The target is a serine/threonine-protein kinase pim-2-like protein from stony corals (Scleractinia), possibly a single domain of it. The site we are looking at is largely helical, with an exposed phenylalanine and methionine among polar residues and several arginines.

Here is the target: MTPFPGAKIYSAPEALTGNQTVKVDVYSFGVLLCEICIGKLPDPERRTQQVFMVTNRVIRALIRGCLHPDPTARPSMADIIRELEKGV

And here is our starting antibody Fv: VH: QVQLVQSGAEVKKPGSSVKVSCKASGGIFSRDIISWVRQAPGQGLEWMGGISIEYGKINYAQKFQGRVTITADESTSTAYMELSSLRSEDTAVYYCARFEELRSVSSGGAVLVMGIWGQGTTVTVSS VL: QSALTQPASVSASPGQSITISCTGTSSDDLEYDEVSWYQQHPGKAPKLLIFDDSERPSGVSHRFSGSKSGNTASLTISGLQAEDEADYYCASPPKAPISVFGTGTKVTVL

A model of the two together, with the target as the first chain:
Amino acid sequence: MTPFPGAKIYSAPEALTGNQTVKVDVYSFGVLLCEICIGKLPDPERRTQQVFMVTNRVIRALIRGCLHPDPTARPSMADIIRELEKGV
Amino acid sequence: QVQLVQSGAEVKKPGSSVKVSCKASGGIFSRDIISWVRQAPGQGLEWMGGISIEYGKINYAQKFQGRVTITADESTSTAYMELSSLRSEDTAVYYCARFEELRSVSSGGAVLVMGIWGQGTTVTVSS
Amino acid sequence: QSALTQPASVSASPGQSITISCTGTSSDDLEYDEVSWYQQHPGKAPKLLIFDDSERPSGVSHRFSGSKSGNTASLTISGLQAEDEADYYCASPPKAPISVFGTGTKVTVL
């Protein structure tokens, strides 16, 4: 399957080397959540700056965790759900 | 190397305005986030407001809302802070600070922090 | 307007260690935001000492260390030296470009 250019802006760094785990999806979720919060298309060169624009501190912290460069440090789906419930 | 050079000291009468400049060099000004921070004599640091030039976003501290105006001129790589209706309590040193992206080794991520500061501009308001 | 809470002053003799606390508020809960620390000598601009809770920028002495637990961040200065006599501020960003500073701590070297 050929990746689309838009899909790359959501992709975890390790996906470029073919490492496909559920943690790749956690990263992509973090990128999407940030886009929703700030209303701007994701920019892989400006991730830190875009996350910094997120207003809700609980959600901003969750996004930072999802975008962690080390996939093993990223939250589980249970962690994500728990943090989203706090941020309401 | 990024530097912030501020305009010189000002002596002002109550009721007037002051406009302090902050010229950035050595970087990409269009990507800068600039904060303005003041410090009255013997007092702590007080954030006044800031601008994200890339995203066109300006925020002011509630205390200064309505009296402070922050602008940026990309052609000269200069940020400005104008404070109006000056009072003696506005006597302070005014700093500009630039947010810097720093890599965190322990967390593996990057953060934004005020890593670059101007030299400060003393504004004295006296009758 | 809210400020992060710090002790007004801390003093110790050369060679001792001190710890400066920084406690958030309900509107500026430090559990969720990174904390930075700034040193300011009289008449000088603040200088970054610690970022992302515990990281030292290049050129900052290993005698300075930072930590955070829950809503409280701490700066520790070990091996206190005369040049450490300064004011110290914590800060955290609720969102760009906004920053919230602590009330500041004057460190005196006895």
């Amino acid at each position: 399957m050929t990746p689309f250019p838009g899909a790359k802006i959501y992709s975890a760094p390790e996906a470029l080397t073919g490492n496909q785990t559920v943690k790749v999806d956690v990263y992509s979720f973090g990128v999407l959540l940030c886009e929703i919060c700030i209303g701007k298309l994701p920019d892989p060169e400006r991730r830190t700056q875009q996350v910094f624009m997120v207003t809700n501190r609980v959600i901003r912290a969750l996004i930072r965790g999802c975008l962690h460069p080390d996939p093993t440090a990223r939250p589980s789906m249970a962690d994500i759900i728990r943090e989203l419930e706090k941020g309401v | 190397q990024v530097q912030l050079v501020q305009s010189g000291a000002e002596v002002k009468k109550p009721g007037s305005s002051v406009k302090v400049s902050c010229k950035a060099s050595g970087g990409i000004f269009s990507r800068d986030i600039i904060s303005w921070v003041r410090q009255a004599p013997g007092q702590g640091l007080e954030w006044m407001g800031g601008i994200s030039i890339e995203y066109g976003k300006i925020n002011y501290a509630q205390k200064f809302q309505g009296r402070v105006t922050i602008t940026a001129d990309e052609s000269t790589s200069t940020a400005y802070m104008e404070l109006s209706s000056l009072r003696s309590e506005d006597t302070a040193v005014y700093y500009c600070a630039r947010f810097e992206e720093l890599r965190s080794v322990s967390s593996g991520g990057a953060v934004l922090v005020m890593g670059i500061w101007g030299q400060g501009t003393t504004v004295t308001v006296s009758s | 307007q809210s400020a992060l809470t710090q002790p007004a002053s801390v003093s110790a003799s050369p060679g001792q260690s001190i710890t400066i606390s920084c406690t958030g508020t309900s509107s500026d809960d430090l559990e969720y935001d990174e904390v930075s620390w700034y040193q300011q000598h009289p008449g000088k601009a603040p200088k970054l000492l610690i970022f992302d809770d515990s990281e030292r920028p290049s050129g900052v002495s290993h005698r300075f260390s930072g930590s955070k637990s829950g809503n409280t961040a701490s700066l520790t200065i070990s091996g206190l030296q005369a040049e450490d006599e300064a004011d110290y501020y914590c800060a955290s960003p609720p969102k760009a470009p906004i920053s919230v500073f602590g009330t500041g701590t004057k460190v005196t070297v006895l």

Numbering is sequential along each chain, rather than following an antibody scheme. Every structure and binding outcome here is computed, not measured.

## Round 1

Due to light-chain D33→Y, the predicted interaction is undermined. This CDR-L1 aspartate forms a salt bridge with target R60. Tyrosine lies against target R57 and R60 but has no charge, and packing seems a poor substitute for the ion pair. We keep the starting design.

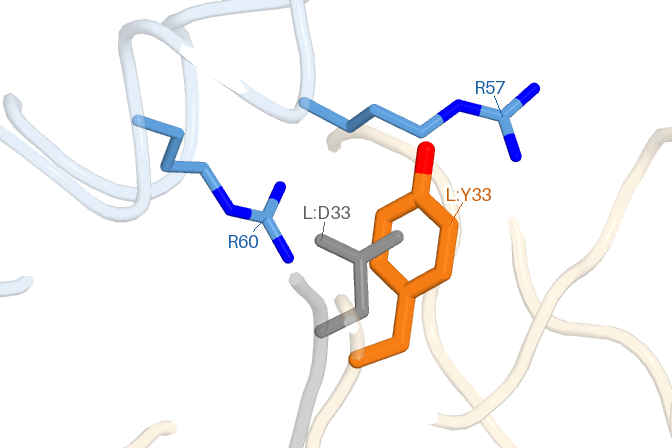
Light-chain D33→Y beside target R57 and R60, with the old side chain gray, the new one orange and target residues blue. Here and below, any dashes link polar atoms that lie close in one sampled model; only those that persist from model to model count as bonds in the text.

## Round 2

There is reason to expect that heavy-chain Y55→G/F99→V with light-chain S27→N/K95→Y makes binding weaker. Heavy-chain position 55 lets go of target M53, and position 99 of target F52. The new light-chain tyrosine reaches F52, while the asparagine keeps a backbone hydrogen bond to target R57. Losing two aromatic rings from the hydrophobic patch is a plausible cause, though no mutation is tested alone.

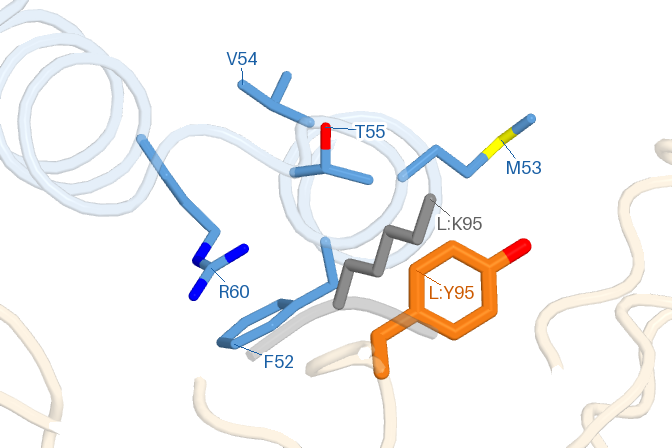
Light-chain K95→Y with target F52, M53, T55 and R60.

## Round 3

The heavy-chain R31→K variant shows essentially unchanged predicted binding. In CDR-H1, lysine rests against target R46 as arginine does, and adds a backbone hydrogen bond. Either way, two positive charges stay close together. We keep arginine.

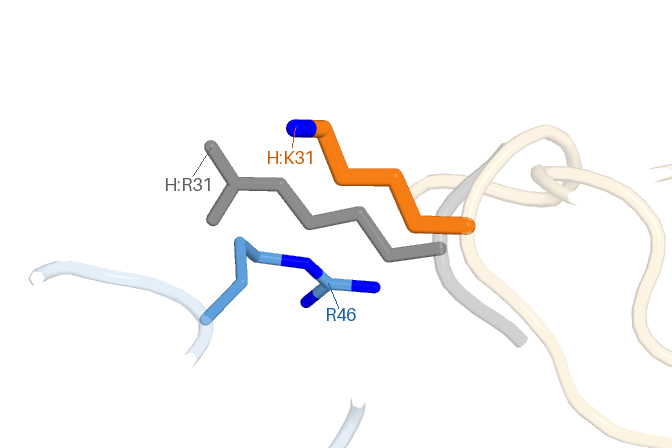
Heavy-chain R31→K beside target R46.

## Round 4

Light-chain P93→D, compared with the best design so far, is predicted to roughly preserve affinity. Both side chains touch target F52 from CDR-L3, and the added negative charge finds no salt bridge. Proline stays.

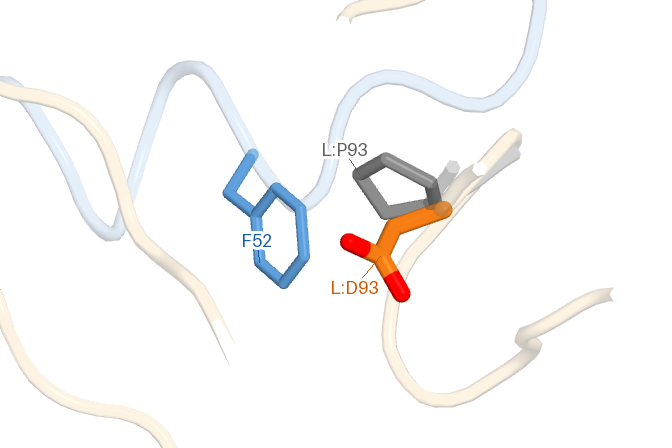
Light-chain P93→D beside target F52.

## Round 5

With heavy-chain R31→G, the modelled interaction is about as strong as before. Glycine gives up the contact with target R46 and makes a backbone hydrogen bond to target Q49. Relief from charge repulsion may offset the lost packing. We continue from the starting design.

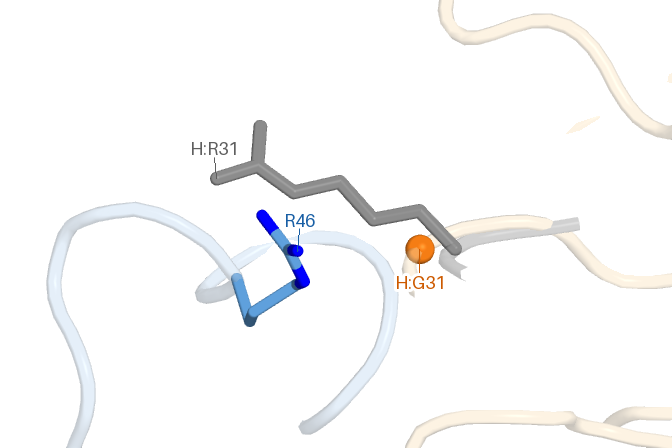
Heavy-chain R31→G beside target R46.

## Round 6

There is reason to expect that heavy-chain Y55→F with light-chain P93→K makes binding stronger. The CDR-H2 ring keeps target K40 and M53 and now also meets Q49 and Q50. The lysine still touches target F52 and makes a backbone hydrogen bond to target R60, as light-chain P94 loses its own. We cannot divide the credit, and both mutations go forward.

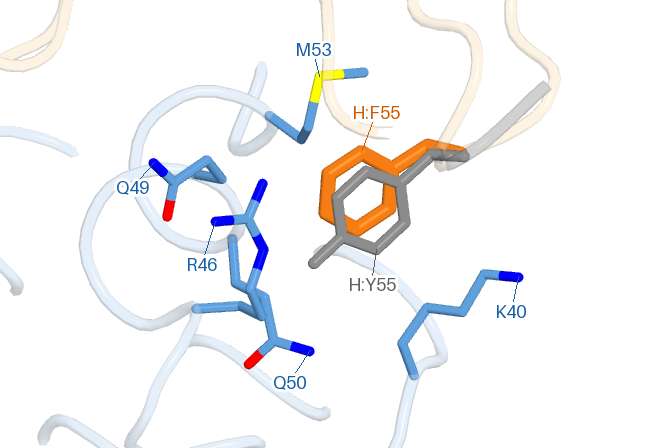
Heavy-chain Y55→F with target K40, Q49, Q50 and M53.

## Round 7

The heavy-chain G109→D variant shows improved predicted binding. This CDR-H3 glycine only grazes target P69; aspartate rests against it and forms a salt bridge with target R64. That charge pair apparently outweighs the hydrogen bonds heavy-chain S107 loses to target R64 and H68. We carry the mutation forward.

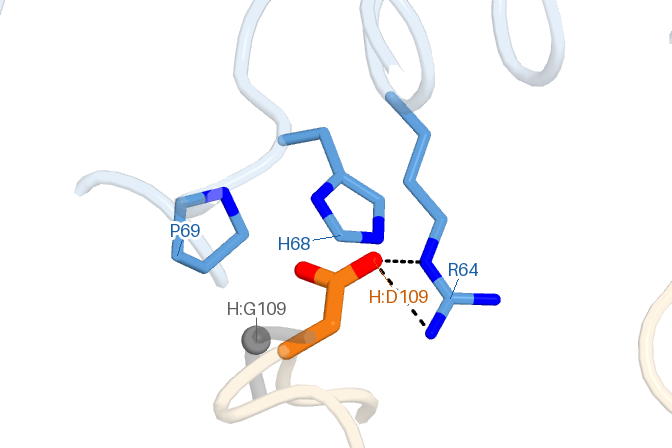
Heavy-chain G109→D with target R64, H68 and P69.

## Round 8

Heavy-chain K57→Y with light-chain Y32→L, compared with the best design so far, is predicted to reduce affinity sharply. The new heavy-chain tyrosine keeps target M53 and hydrogen-bonds to the backbone of target I38. But light-chain Y32 covers target R57, V58 and A61 and bonds to K86, whereas leucine holds none of them. That loss is the likelier culprit, and new light-chain salt bridges do not rescue the pair.

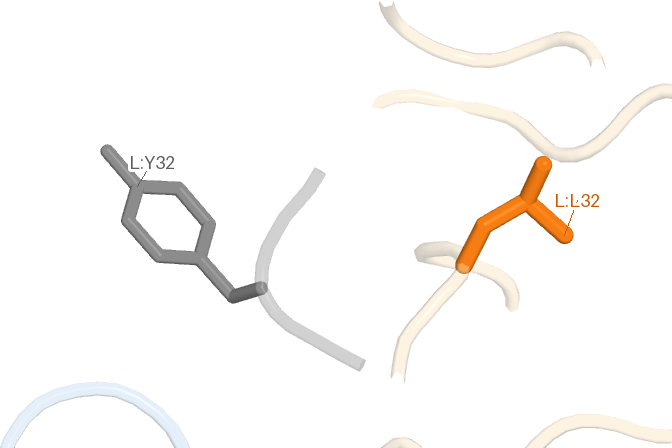
Light-chain Y32→L, with the old binder laid onto the new pose and no target residue near enough to draw.

## Round 9

Due to heavy-chain S52→I, the predicted interaction is weakened. The small CDR-H2 serine fits against target M53, which isoleucine hardly reaches. Neighbouring heavy-chain F55 and K57 lose contacts too, suggesting that the branched side chain unsettles the loop.

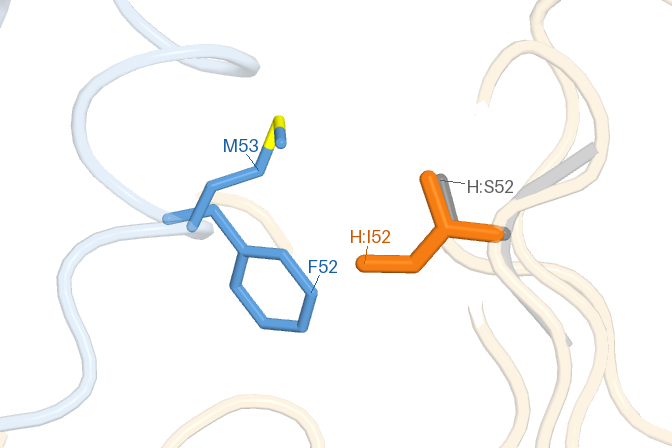
Heavy-chain S52→I beside target F52 and M53.

## Round 10

There is reason to expect that heavy-chain F55→Y/E101→L makes binding neither much stronger nor much weaker. The ring trades target Q49 and Q50 for K40. Leucine still touches target T48 but cannot make glutamate's hydrogen bonds to T48 and Q49. Those bonds may be dispensable, unless the mutations offset each other. We adopt neither here.

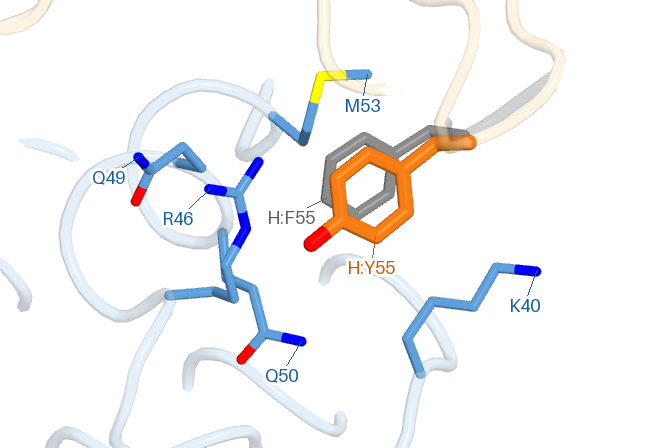
Heavy-chain F55→Y with target K40, Q49, Q50 and M53.

## Round 11

The heavy-chain E54→Q/K57→M variant shows reduced predicted binding. Glutamine replaces a salt bridge to target R46 with hydrogen bonds to target D43 and R46. Methionine spreads over target I38, K40 and M53, while heavy-chain F55 slips off target Q49 and M53. Either the lost ion pair or the rearranged packing could be responsible.

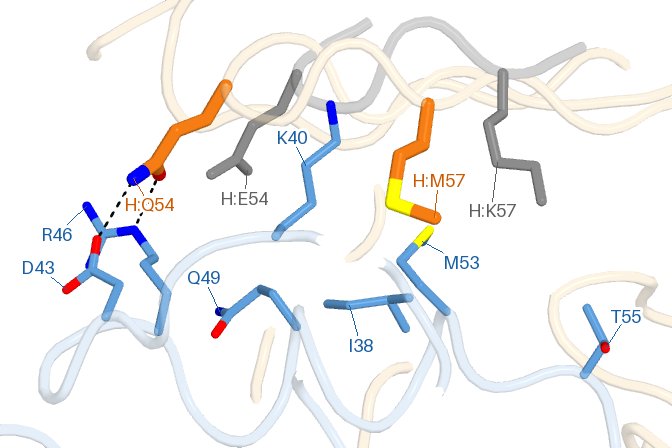
Heavy-chain E54→Q/K57→M with target I38, K40, D43, R46 and M53.

## Round 12

Heavy-chain S107→N, compared with the best design so far, is predicted to leave affinity much the same. Serine skims target H68 and P69, and asparagine settles more closely on H68. The extra contact seems worth little, and serine stays.

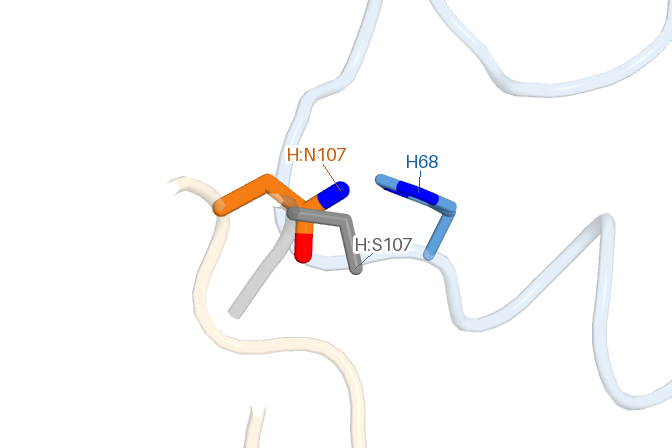
Heavy-chain S107→N beside target H68.

## Round 13

Due to heavy-chain E101→R with light-chain D28→S, the modelled interaction is undermined. Arginine keeps the hydrogen bond to target T48 but loses the one to Q49; light-chain position 28 remains marginal to target R57. Since leucine also loses the Q49 bond in round 10, a likelier explanation is charge: both mutations make the antibody more positive against an arginine-rich site.

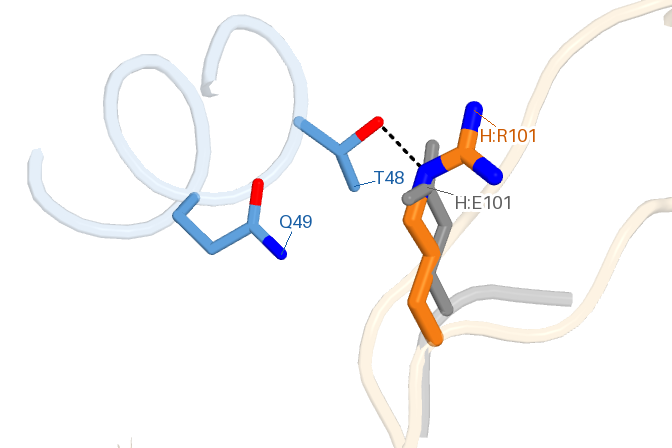
Heavy-chain E101→R beside target T48 and Q49.

## Round 14

There is reason to expect that light-chain D28→E makes little difference to binding. Both acids only brush target R57, and the charge is conserved. Light-chain Y32 loses touch with target A61 at no evident cost. We keep aspartate.

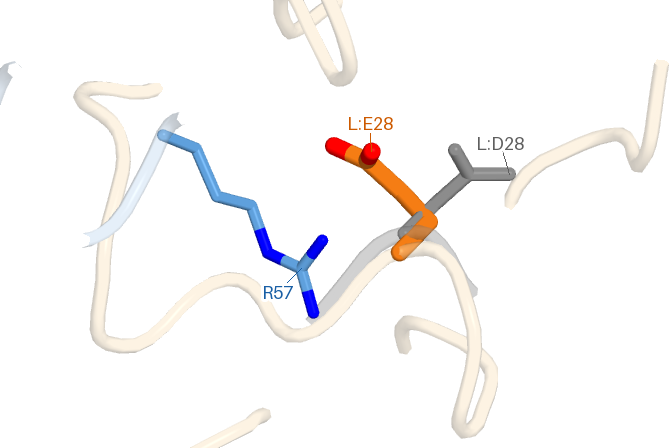
Light-chain D28→E near target R57.

## Round 15

The variant combining heavy-chain S107→I and light-chain D28→G shows weaker predicted binding. Neither position has much direct contact before or after, but heavy-chain D109 loses its salt bridge to target R64. The damage may therefore be indirect, though removing a light-chain acid could contribute.

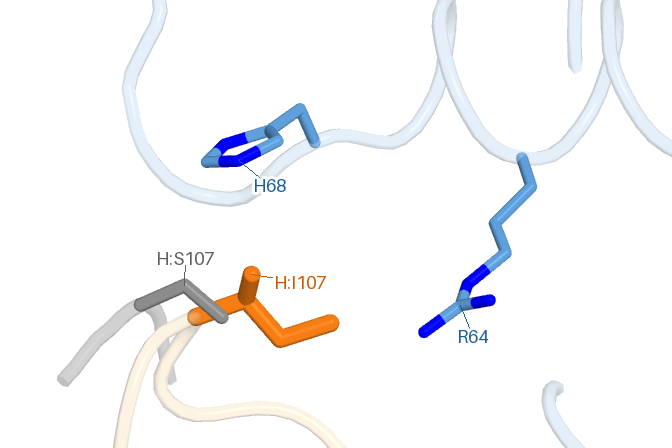
Heavy-chain S107→I with target R64 and H68.

## Round 16

Heavy-chain S52→D/V111→I with light-chain Y32→M/D52→S, compared with the best design so far, is predicted to reduce affinity greatly. The variant cannot be placed reliably on the target, so there are no new contacts to interpret. We know only what is replaced: a serine against target M53, a marginal valine, the tyrosine covering target R57, V58 and A61, and an aspartate paired with target R64.

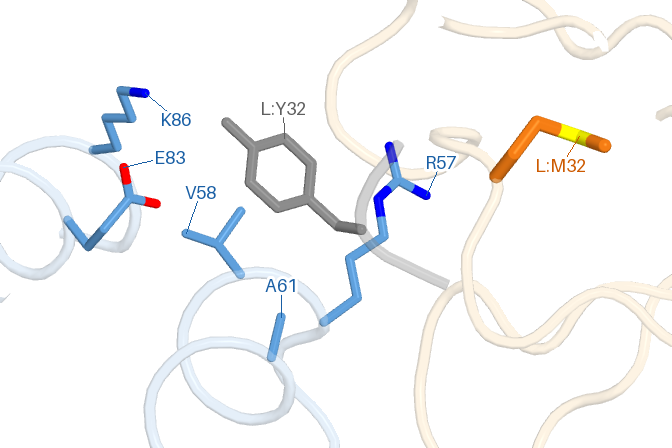
Light-chain Y32→M, with the variant laid onto the earlier design's pose, near target R57, V58, A61, E83 and K86.

## Round 17

Due to heavy-chain F55→Y/F99→Y with light-chain P94→D/K95→N, the predicted interaction is reinforced. Heavy-chain Y55 adds a hydrogen bond to target Q50, and heavy-chain Y99 keeps a ring on target F52.

The two CDR-L3 positions, previously at the fringe, now engage target R57: aspartate through a salt bridge, asparagine through packing and a hydrogen bond to its backbone. The aspartate also takes over the backbone bond to target R60 from light-chain K93. This polar network plausibly helps, although no mutation is isolated. We keep all four.

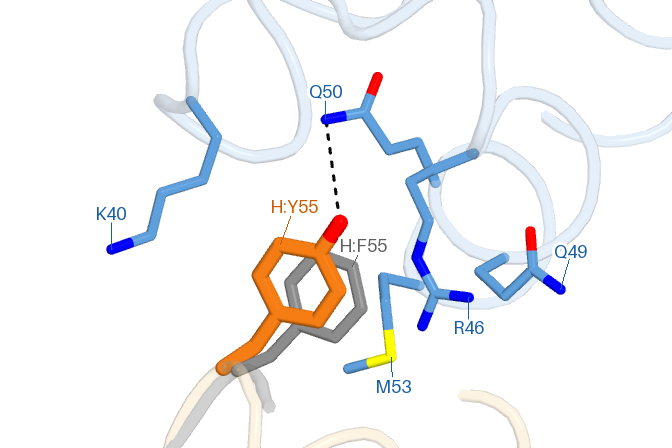
Heavy-chain F55→Y with target K40, Q49, Q50 and M53.

## What this target wants

The round 17 design is the best overall, with far better predicted binding than the start. It carries heavy-chain F99→Y/G109→D and light-chain P93→K/P94→D/K95→N, with heavy-chain position 55 back at tyrosine.

Here is its sequence: VH: QVQLVQSGAEVKKPGSSVKVSCKASGGIFSRDIISWVRQAPGQGLEWMGGISIEYGKINYAQKFQGRVTITADESTSTAYMELSSLRSEDTAVYYCARYEELRSVSSGDAVLVMGIWGQGTTVTVSS VL: QSALTQPASVSASPGQSITISCTGTSSDDLEYDEVSWYQQHPGKAPKLLIFDDSERPSGVSHRFSGSKSGNTASLTISGLQAEDEADYYCASKDNAPISVFGTGTKVTVL

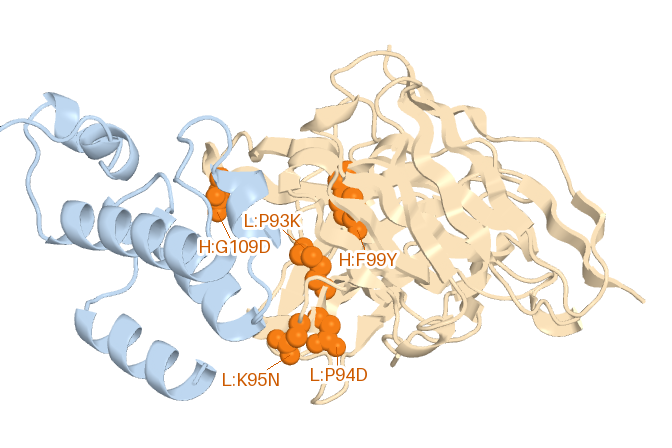
The whole final complex, with the target pale blue, the antibody pale orange and side chains that differ from the start as orange spheres.

First, the predictions favor acids placed to meet the target's arginines: heavy-chain E54 for R46, light-chain D94 for R57, light-chain D33 for R60, and heavy-chain D109 with light-chain E34 and D52 for R64. The cleanest evidence comes from the single mutations at light-chain 33 and heavy-chain 109.

Second, they favor aromatic rings on the hydrophobic surfaces: phenylalanine or tyrosine at heavy-chain 55 and 99 against target M53 and F52, and tyrosine at light-chain 32 over target V58 and A61. Heavy-chain 52 appears to suit a small side chain, whereas heavy-chain 31 is tolerant.

The changes they disfavor include stripping away those rings, neutralizing paired acids and crowding heavy-chain 52. Reversing the charge at heavy-chain 101 and putting a bulky hydrophobic residue at heavy-chain 107 also look risky, though each is tested only alongside another mutation.